The nanobody covers a surface of guanylate kinase made largely of loops, where exposed backbone and a scatter of valines are bordered by charged side chains from neighbouring helices and a strand. All structures and binding effects described here come from computation rather than measurement.

Target sequence: MENGKGLLVVVSGPAGSGKGTVNKKLLETGDFVFSVSATTRAPRPGEVDGVNYHYIGREDFEARVGRGELLEHTVYCGNYYGTLRSETEAVLASNRNLLLEIEVEGAMNIKRRYPEAVLIMLLPPSYSVLEARLRGRGTETEEVILRRMARAREELEFLPNYDYVVYNRENGVDAAAEEIRAIVTAEKHSVRRDPDAKKRFFEN

Starting nanobody: EVQLVESGGGLVQAGGSLRLFCAASGFTLSNSIVAWLRQAPGKRREWVALIQIPTLIRYADSVKDRFTISRDNAKNTVSLQMNSLKPEDTAIYFCARRESRSGALWGQGTQVTVSS

The predicted pose of the binder on its target:
Amino acid sequence: MENGKGLLVVVSGPAGSGKGTVNKKLLETGDFVFSVSATTRAPRPGEVDGVNYHYIGREDFEARVGRGELLEHTVYCGNYYGTLRSETEAVLASNRNLLLEIEVEGAMNIKRRYPEAVLIMLLPPSYSVLEARLRGRGTETEEVILRRMARAREELEFLPNYDYVVYNRENGVDAAAEEIRAIVTAEKHSVRRDPDAKKRFFEN
Amino acid sequence: EVQLVESGGGLVQAGGSLRLFCAASGFTLSNSIVAWLRQAPGKRREWVALIQIPTLIRYADSVKDRFTISRDNAKNTVSLQMNSLKPEDTAIYFCARRESRSGALWGQGTQVTVSS
Repeated sequence: MENGKGLLVVVSGPAGSGKGTVNKKLLETGDFVFSVSATTRAPRPGEVDGVNYHYIGREDFEARVGRGELLEHTVYCGNYYGTLRSETEAVLASNRNLLLEIEVEGAMNIKRRYPEAVLIMLLPPSYSVLEARLRGRGTETEEVILRRMARAREELEFLPNYDYVVYNRENGVDAAAEEIRAIVTAEKHSVRRDPDAKKRFFEN
Repeated sequence: EVQLVESGGGLVQAGGSLRLFCAASGFTLSNSIVAWLRQAPGKRREWVALIQIPTLIRYADSVKDRFTISRDNAKNTVSLQMNSLKPEDTAIYFCARRESRSGALWGQGTQVTVSS
């Protein structure tokens, strides 16, 4: 592995895990770049092309799939979502890590196609803490809270397919972000990622 | 308080230049996706330029080769250098930073007026 190459990192987690806040902290370090997904959904008021998503037509999306221009794609609420290969390659070549914000199903597609991707599940300390965090928002109906809890159970079925778990403890956003950074640093030192290490050592 | 503040707007003669700045306070812009947009009177807001990293920069066709977007992480700013300005570049210019998959943080805008 080239010593100046970033890693493809997926951080998944249920609603209430603090994923957005942890990801924001990771971006502030400067070593992570956020992936902008392509979608066939129309932009909503306030959304910006290239900022929130790359908004493309359904036929264009399907053509890009056929040309191999997407690392992964999924269907969500009747619309396609996908990760652009060219954006991924540009980020990794710049010695920065690409942070993918995709659902667990998309993460499985990424890992299958790119076994070198690092999949991290971010969780609250327990299911009861997750429930307390969801209820503490104070703005959702019981129906919505139960639906989010049920989705969290579904997402946890994917946990055995993840590479790491990180817990976001109370007031622990900085610590969780540091643990994710430590994981990525350790992965970059993996011997399996640097097959030319011996060759480079003797190139004097 | 997190916010974006645009500056550098003003009145300029056709063919002239201006440099706009988008400054962040309360957060760090590093590697954030930042775009410049503009809105002329009576027209829809249109995208102008965006930057994520130096190798991921895009421009609208109407400003390509005249405008340059850049990032200064030490000053926590993104800037837009506008050269060879035309009267049709007259607009309020806004910067926006990605907040979430469906949300963006917007600045208040800065007026650019290009006289003929």

Numbering is sequential along each chain and follows no antibody scheme. Initially, CDR1 lies against target Gly30 to Val36, CDR2 reaches the helix bearing target Glu87 and Val91, and CDR3 meets target Val51, Asn52 and Glu101. Each mutant is made from, and compared with, the best design so far, called the incumbent.

The CDR3 replacement R98K ranks worse than the starting design. Binder Arg98 forms a salt bridge with target Glu101 and a hydrogen bond to the backbone of target Val51. The shorter lysine may not span both partners in this setting, although the mutant cannot be placed reliably.

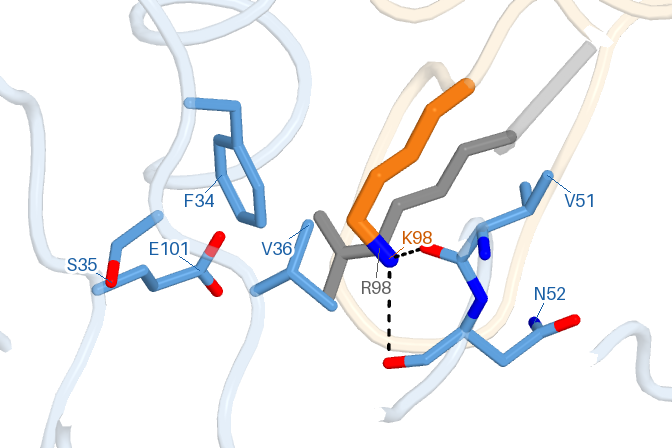
R98K near target Phe34, Val51 and Glu101, with the old side chain gray, the new one orange and target residues blue. In every panel, a dashed line is a polar contact in that particular model; the text counts only contacts that most of the models share.

With Q52V/R58N in CDR2, the modelled interaction gets weaker. Binder Gln52 hydrogen-bonds to the backbone of target Phe34, and binder Arg58 to target His54. Valine has no polar side chain and asparagine has less reach, so either loss could matter, but the new geometry is uncertain.

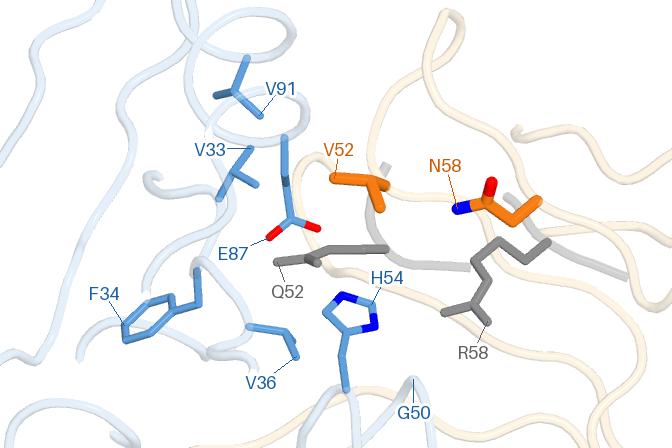
Q52V/R58N near target Val33, Phe34 and His54.

I33K, in CDR1, comes out behind. The isoleucine rests against target Val36 and Val51. No dependable arrangement emerges for the mutant, but a charge between two valines is probably costly to desolvate.

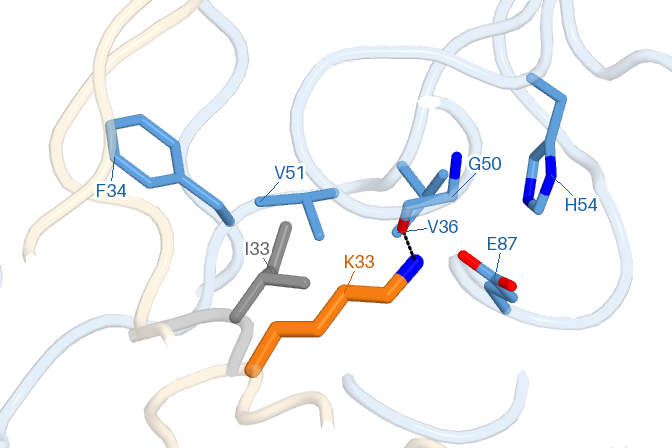
I33K beside target Val36 and Val51.

The double mutant I53P/S100F ranks worse. In CDR2, Ile53 lies against target Val33, Val91 and Arg96, while in CDR3 the backbone of Ser100 bonds to target Asn52. Proline could distort one loop or phenylalanine crowd the other, and the poorly defined complex cannot distinguish these possibilities.

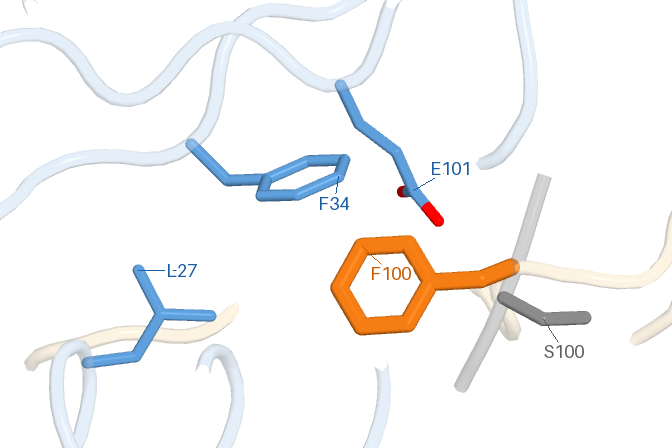
S100F laid onto the earlier pose, near target Leu27, Phe34 and Glu101.

Q52I weakens the modelled interaction. Isoleucine could in principle keep the glutamine's contact with target Val33, but cannot bond to the backbone of target Phe34. That loss is a plausible cause, though the mutant's position is unresolved.

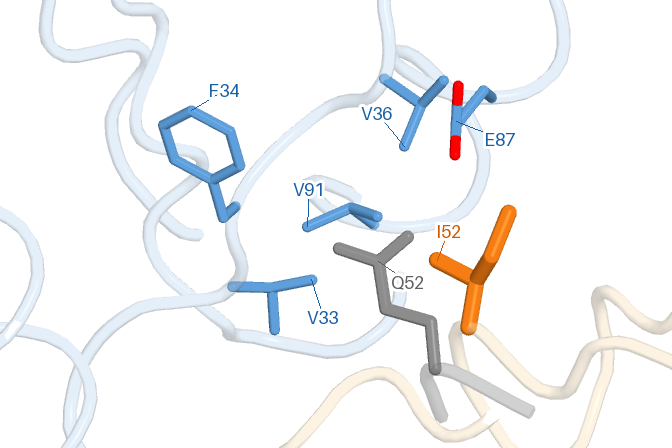
Q52I near target Val33, Phe34 and Val36.

An aromatic replacement, Q52F, comes out behind as well, again without a trustworthy structure. At this stage, extra hydrophobic surface seems a poor substitute for the glutamine's hydrogen bond.

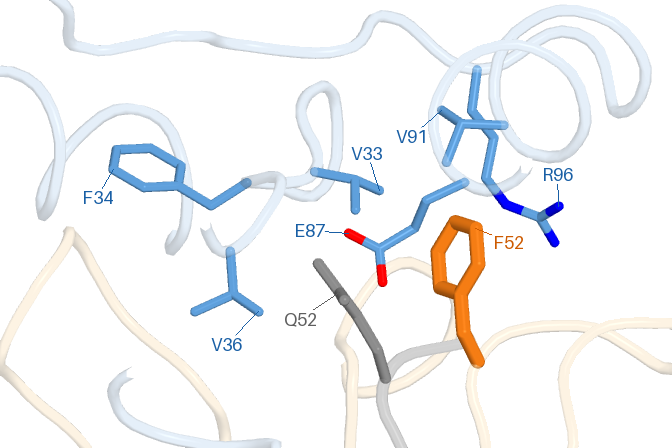
Q52F near target Val33, Phe34 and Val91.

For I33F/S100L, the ranking is worse. Both side chains grow, the first beside target Val36 and Val51, the second where CDR3 meets target Asn52. Crowding at either site is conceivable, but there are no reliable new contacts to confirm it.

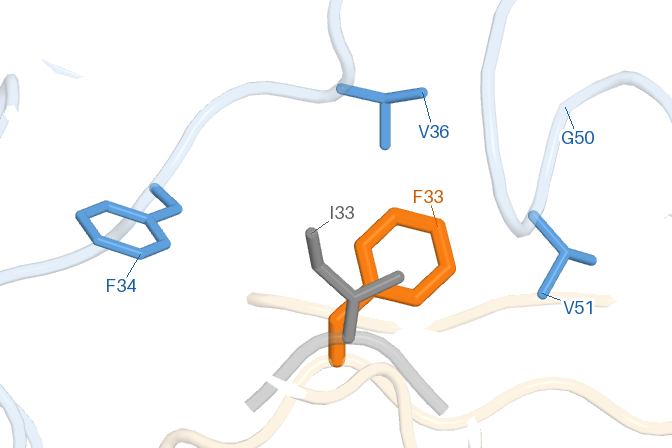
I33F among target Phe34, Val36 and Val51.

A104Y, in CDR3, falls behind in the prediction. The alanine only grazes target Gly46 and Asn52. A tyrosine ring may exceed the room beside this loop, although where the mutant sits is unclear.

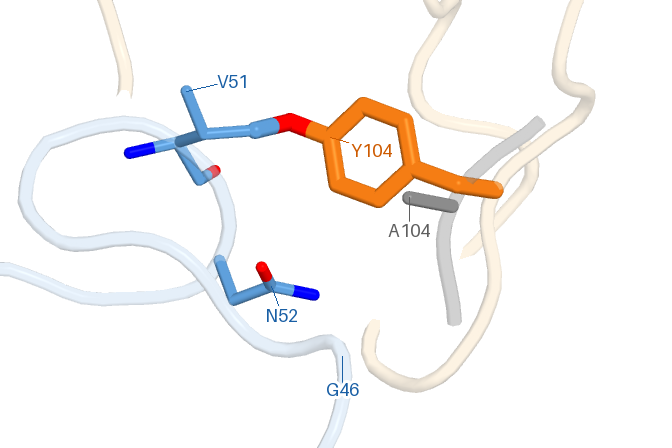
A104Y near target Gly46, Val51 and Asn52.

S30K/R101K ranks far better and becomes the incumbent. In CDR1, Lys30 settles against target Gly30, which the serine hardly reached. Binder Lys101 keeps the arginine's packing against target Tyr53 and Glu101, adds hydrogen bonds to target Asn52 and the Glu101 backbone, and avoids the arginine's close approach to target Lys19. Target Lys24 also exchanges the nearby positive charge of binder Arg97 for contact with binder Glu99, while binder Asn31 loses its bond to target Phe32. Reduced repulsion and new hydrogen bonds may explain the gain, but neither replacement can be credited alone.

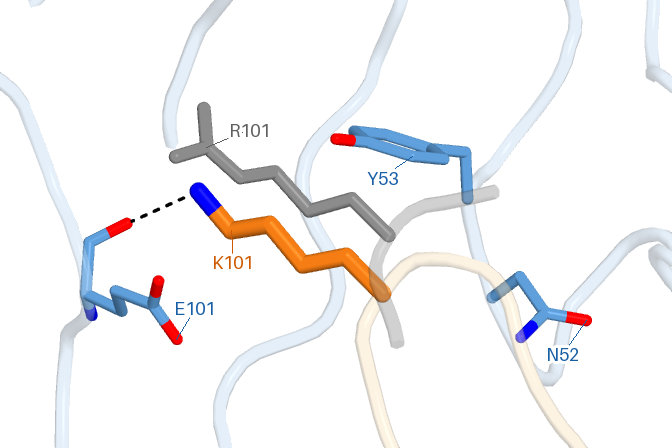
R101K beside target Asn52, Tyr53 and Glu101.

With A104V, the modelled interaction gets stronger, and the replacement is carried forward. The alanine has no steady partner by now, whereas valine brushes target Gly46, Val48, Val51 and Asn52. Modest bulk may fit where tyrosine's does not, yet such light contacts explain little, especially as binder Glu99 loses its packing against target Lys24.

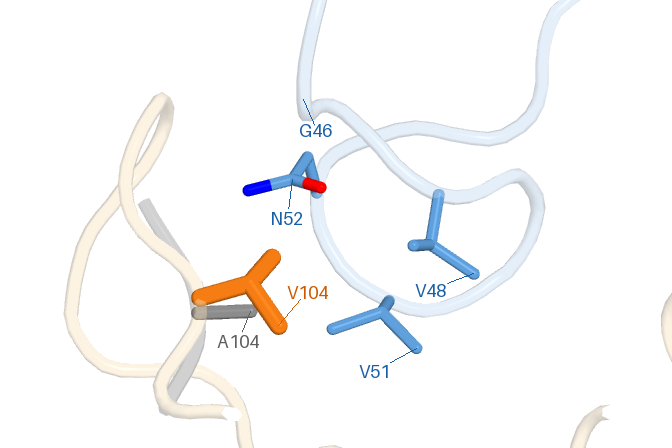
A104V near target Gly46, Val48, Val51 and Asn52.

F27E/L56F comes out far behind. Binder Glu27, in CDR1, gains a salt bridge with target Lys24, and binder Phe56, in CDR2, trades target Ala90 for Val33 and Val91. However, binder Lys30 and Asn31 both lose contacts with target Gly30, suggesting that the new interactions do not repay a disturbed CDR1.

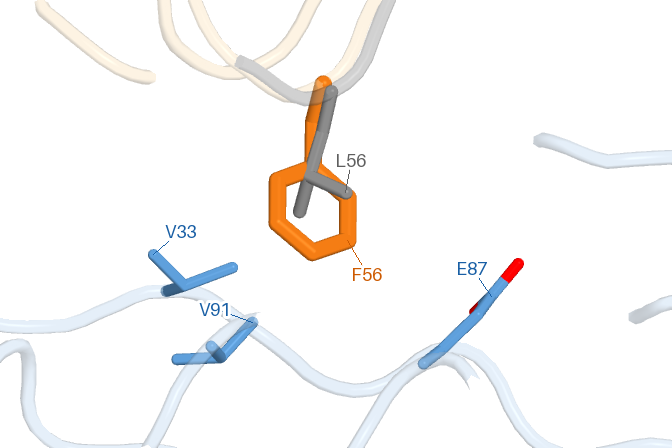
L56F near target Val33, Glu87 and Val91, with the old binder laid onto the new pose.

R98V makes the modelled interaction much weaker. In the incumbent, Arg98 lies against target Val51 and bonds to its backbone. Valine has neither the reach nor a side-chain donor, which may be why no convincing complex is found.

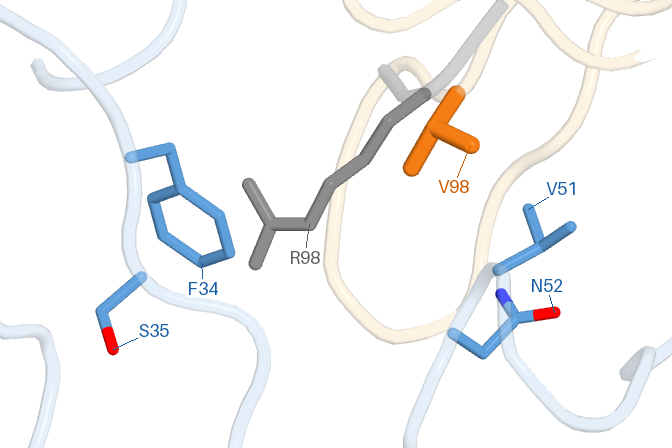
R98V near target Phe34, Val51 and Asn52.

R98K, tried on the present incumbent, ranks better and is kept. The lysine lies along target Phe34, Val36 and Val51 and bonds to the backbones of target Val51 and Asn52. Binder Arg97 gains a bond to the backbone of target Leu27, while binder Gln52 loses its bond to target Phe34 and binder Lys101 its bond to target Asn52. The same replacement ranks worse in the starting design, where Arg98 has a salt bridge with target Glu101. That bridge is already absent here, so lysine may have less to forfeit.

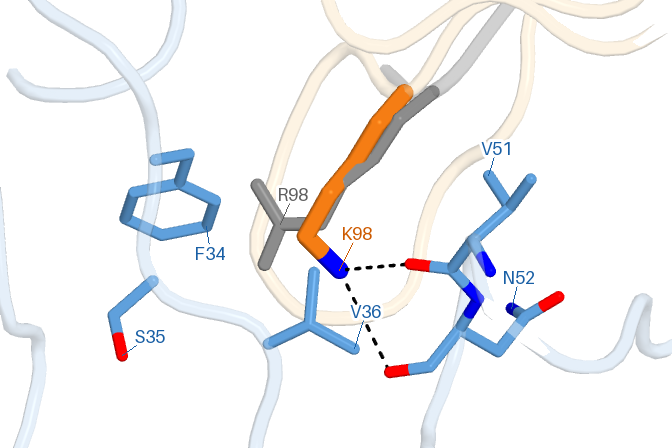
R98K among target Phe34, Val36, Val51 and Asn52.

The CDR2 pair P54L/L56R ranks far worse. Binder Leu54 reaches target Ala90 and Val91, but Arg56 finds no stable partner where leucine lay against target Glu87 and Ala90. Framework Leu37 also leaves target Val48. Removing the proline's constraint or the leucine's packing may shift the whole nanobody.

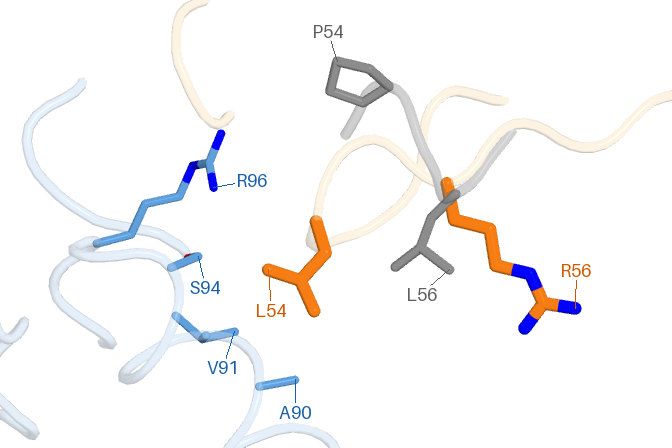
P54L/L56R near target Ala90, Val91 and Arg96, with the old binder laid onto the new pose.

Q52Y leaves the ranking essentially unchanged and is not adopted. Binder Gln52 now only skims target Val36 and Glu87, and tyrosine bonds to the backbone of target Gly50. The position may be more tolerant because its original hydrogen bond is already gone, or because tyrosine supplies another.

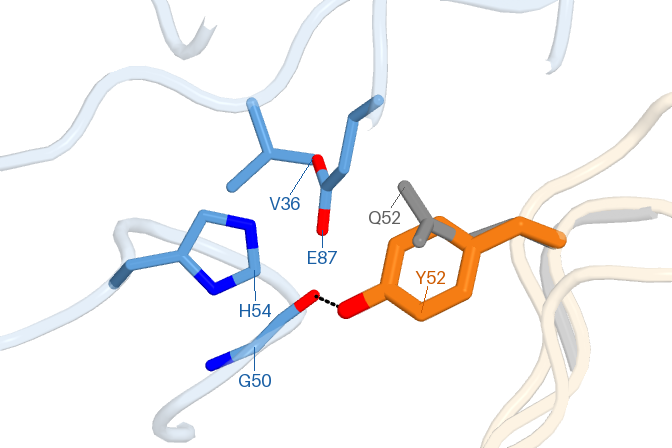
Q52Y near target Val36, Gly50 and Glu87.

After S100V, the modelled interaction is far weaker. The serine makes only glancing contact, whereas valine presses against target Asn23, Lys24 and Leu27. Binder Phe27, Thr28 and Arg97 lose contacts with the same helix, so the branched side chain probably wedges them away from it.

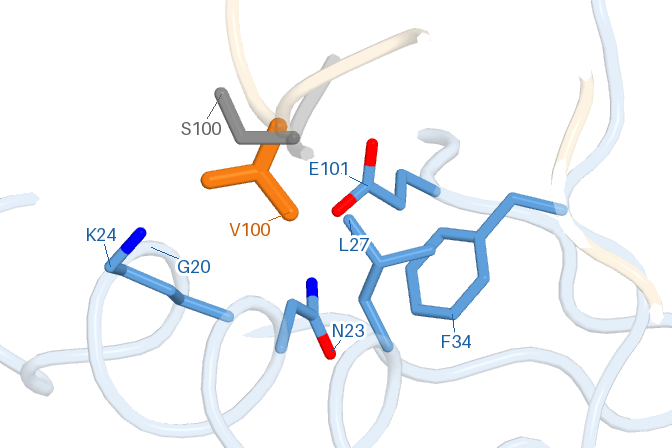
S100V beside target Asn23, Lys24 and Leu27.

T28G/A35M, in CDR1, comes out far behind. Binder Met35 gains packing against target Val48 and Val51, but glycine gives up the threonine's contact with target Thr29 and its main-chain bond to target Glu28. Binder Lys98 and Lys101 also lose bonds to the target backbone. A looser loop, added bulk or both could be responsible.

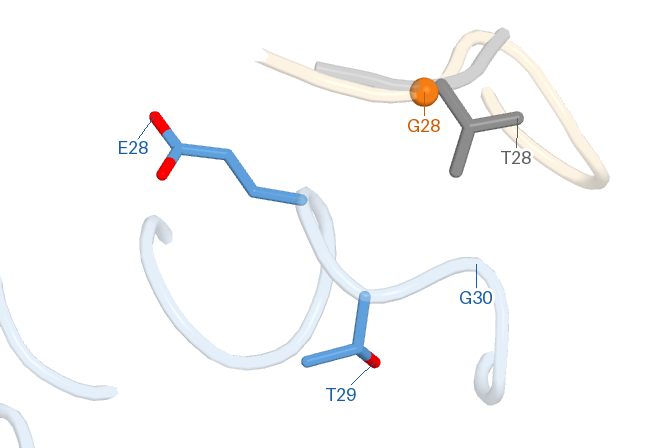
T28G beside target Glu28, Thr29 and Gly30.

L50H, in CDR2, ranks about level, and the incumbent stays. Histidine rests against target Gly50 as leucine does, suggesting that this contact tolerates some polarity.

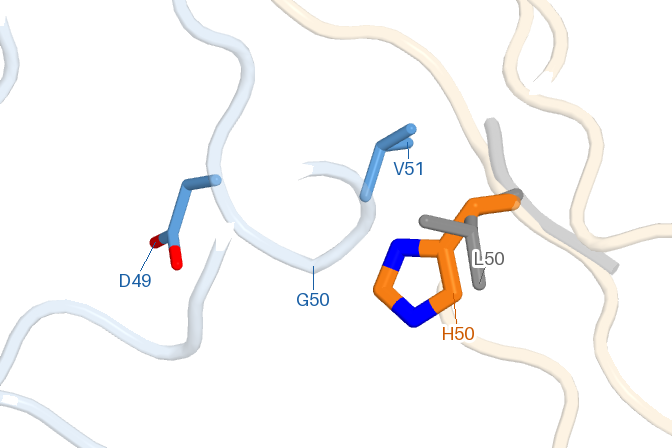
L50H near target Asp49, Gly50 and Val51.

The best design overall carries S30K/R98K/R101K/A104V. It ranks far better than the starting nanobody, and its interface is predicted with confidence.

Final sequence: EVQLVESGGGLVQAGGSLRLFCAASGFTLKNSIVAWLRQAPGKRREWVALIQIPTLIRYADSVKDRFTISRDNAKNTVSLQMNSLKPEDTAIYFCARKESKSGVLWGQGTQVTVSS

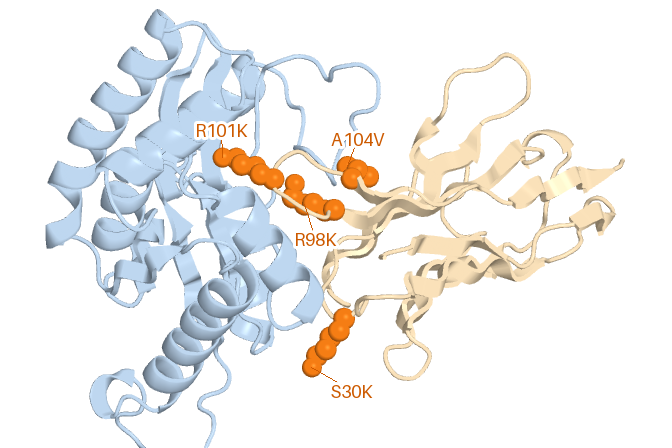
The final complex, with the target pale blue, the binder pale orange and the side chains of S30K/R98K/R101K/A104V as orange spheres.

Against this target, the predictions favor a binder that hydrogen-bonds to exposed backbone and covers the adjacent valines with moderately sized hydrophobic groups. In CDR3, this means lysine at 101, tested only together with Lys30 in CDR1, valine at 104 and, in that setting, lysine at 98 to reach the backbones of target Val51 and Asn52. Binder Phe27, Thr28 and Asn31 hold the stretch from target Glu28 to Gly30, aliphatic Ile33 covers target Val51, and binder Ile53 and Leu56 lie along the helix around target Ala90. Framework Leu37 and Trp106 cover target Val48.

The predictions disfavor a charge at binder position 33, a short nonpolar residue at 98, hydrophobic bulk in place of Ser100, a large ring at 104, and nonpolar replacements of Gln52 while it bonds to the target backbone. New contacts are also disfavored when they come at the expense of those already anchoring CDR1 and CDR3.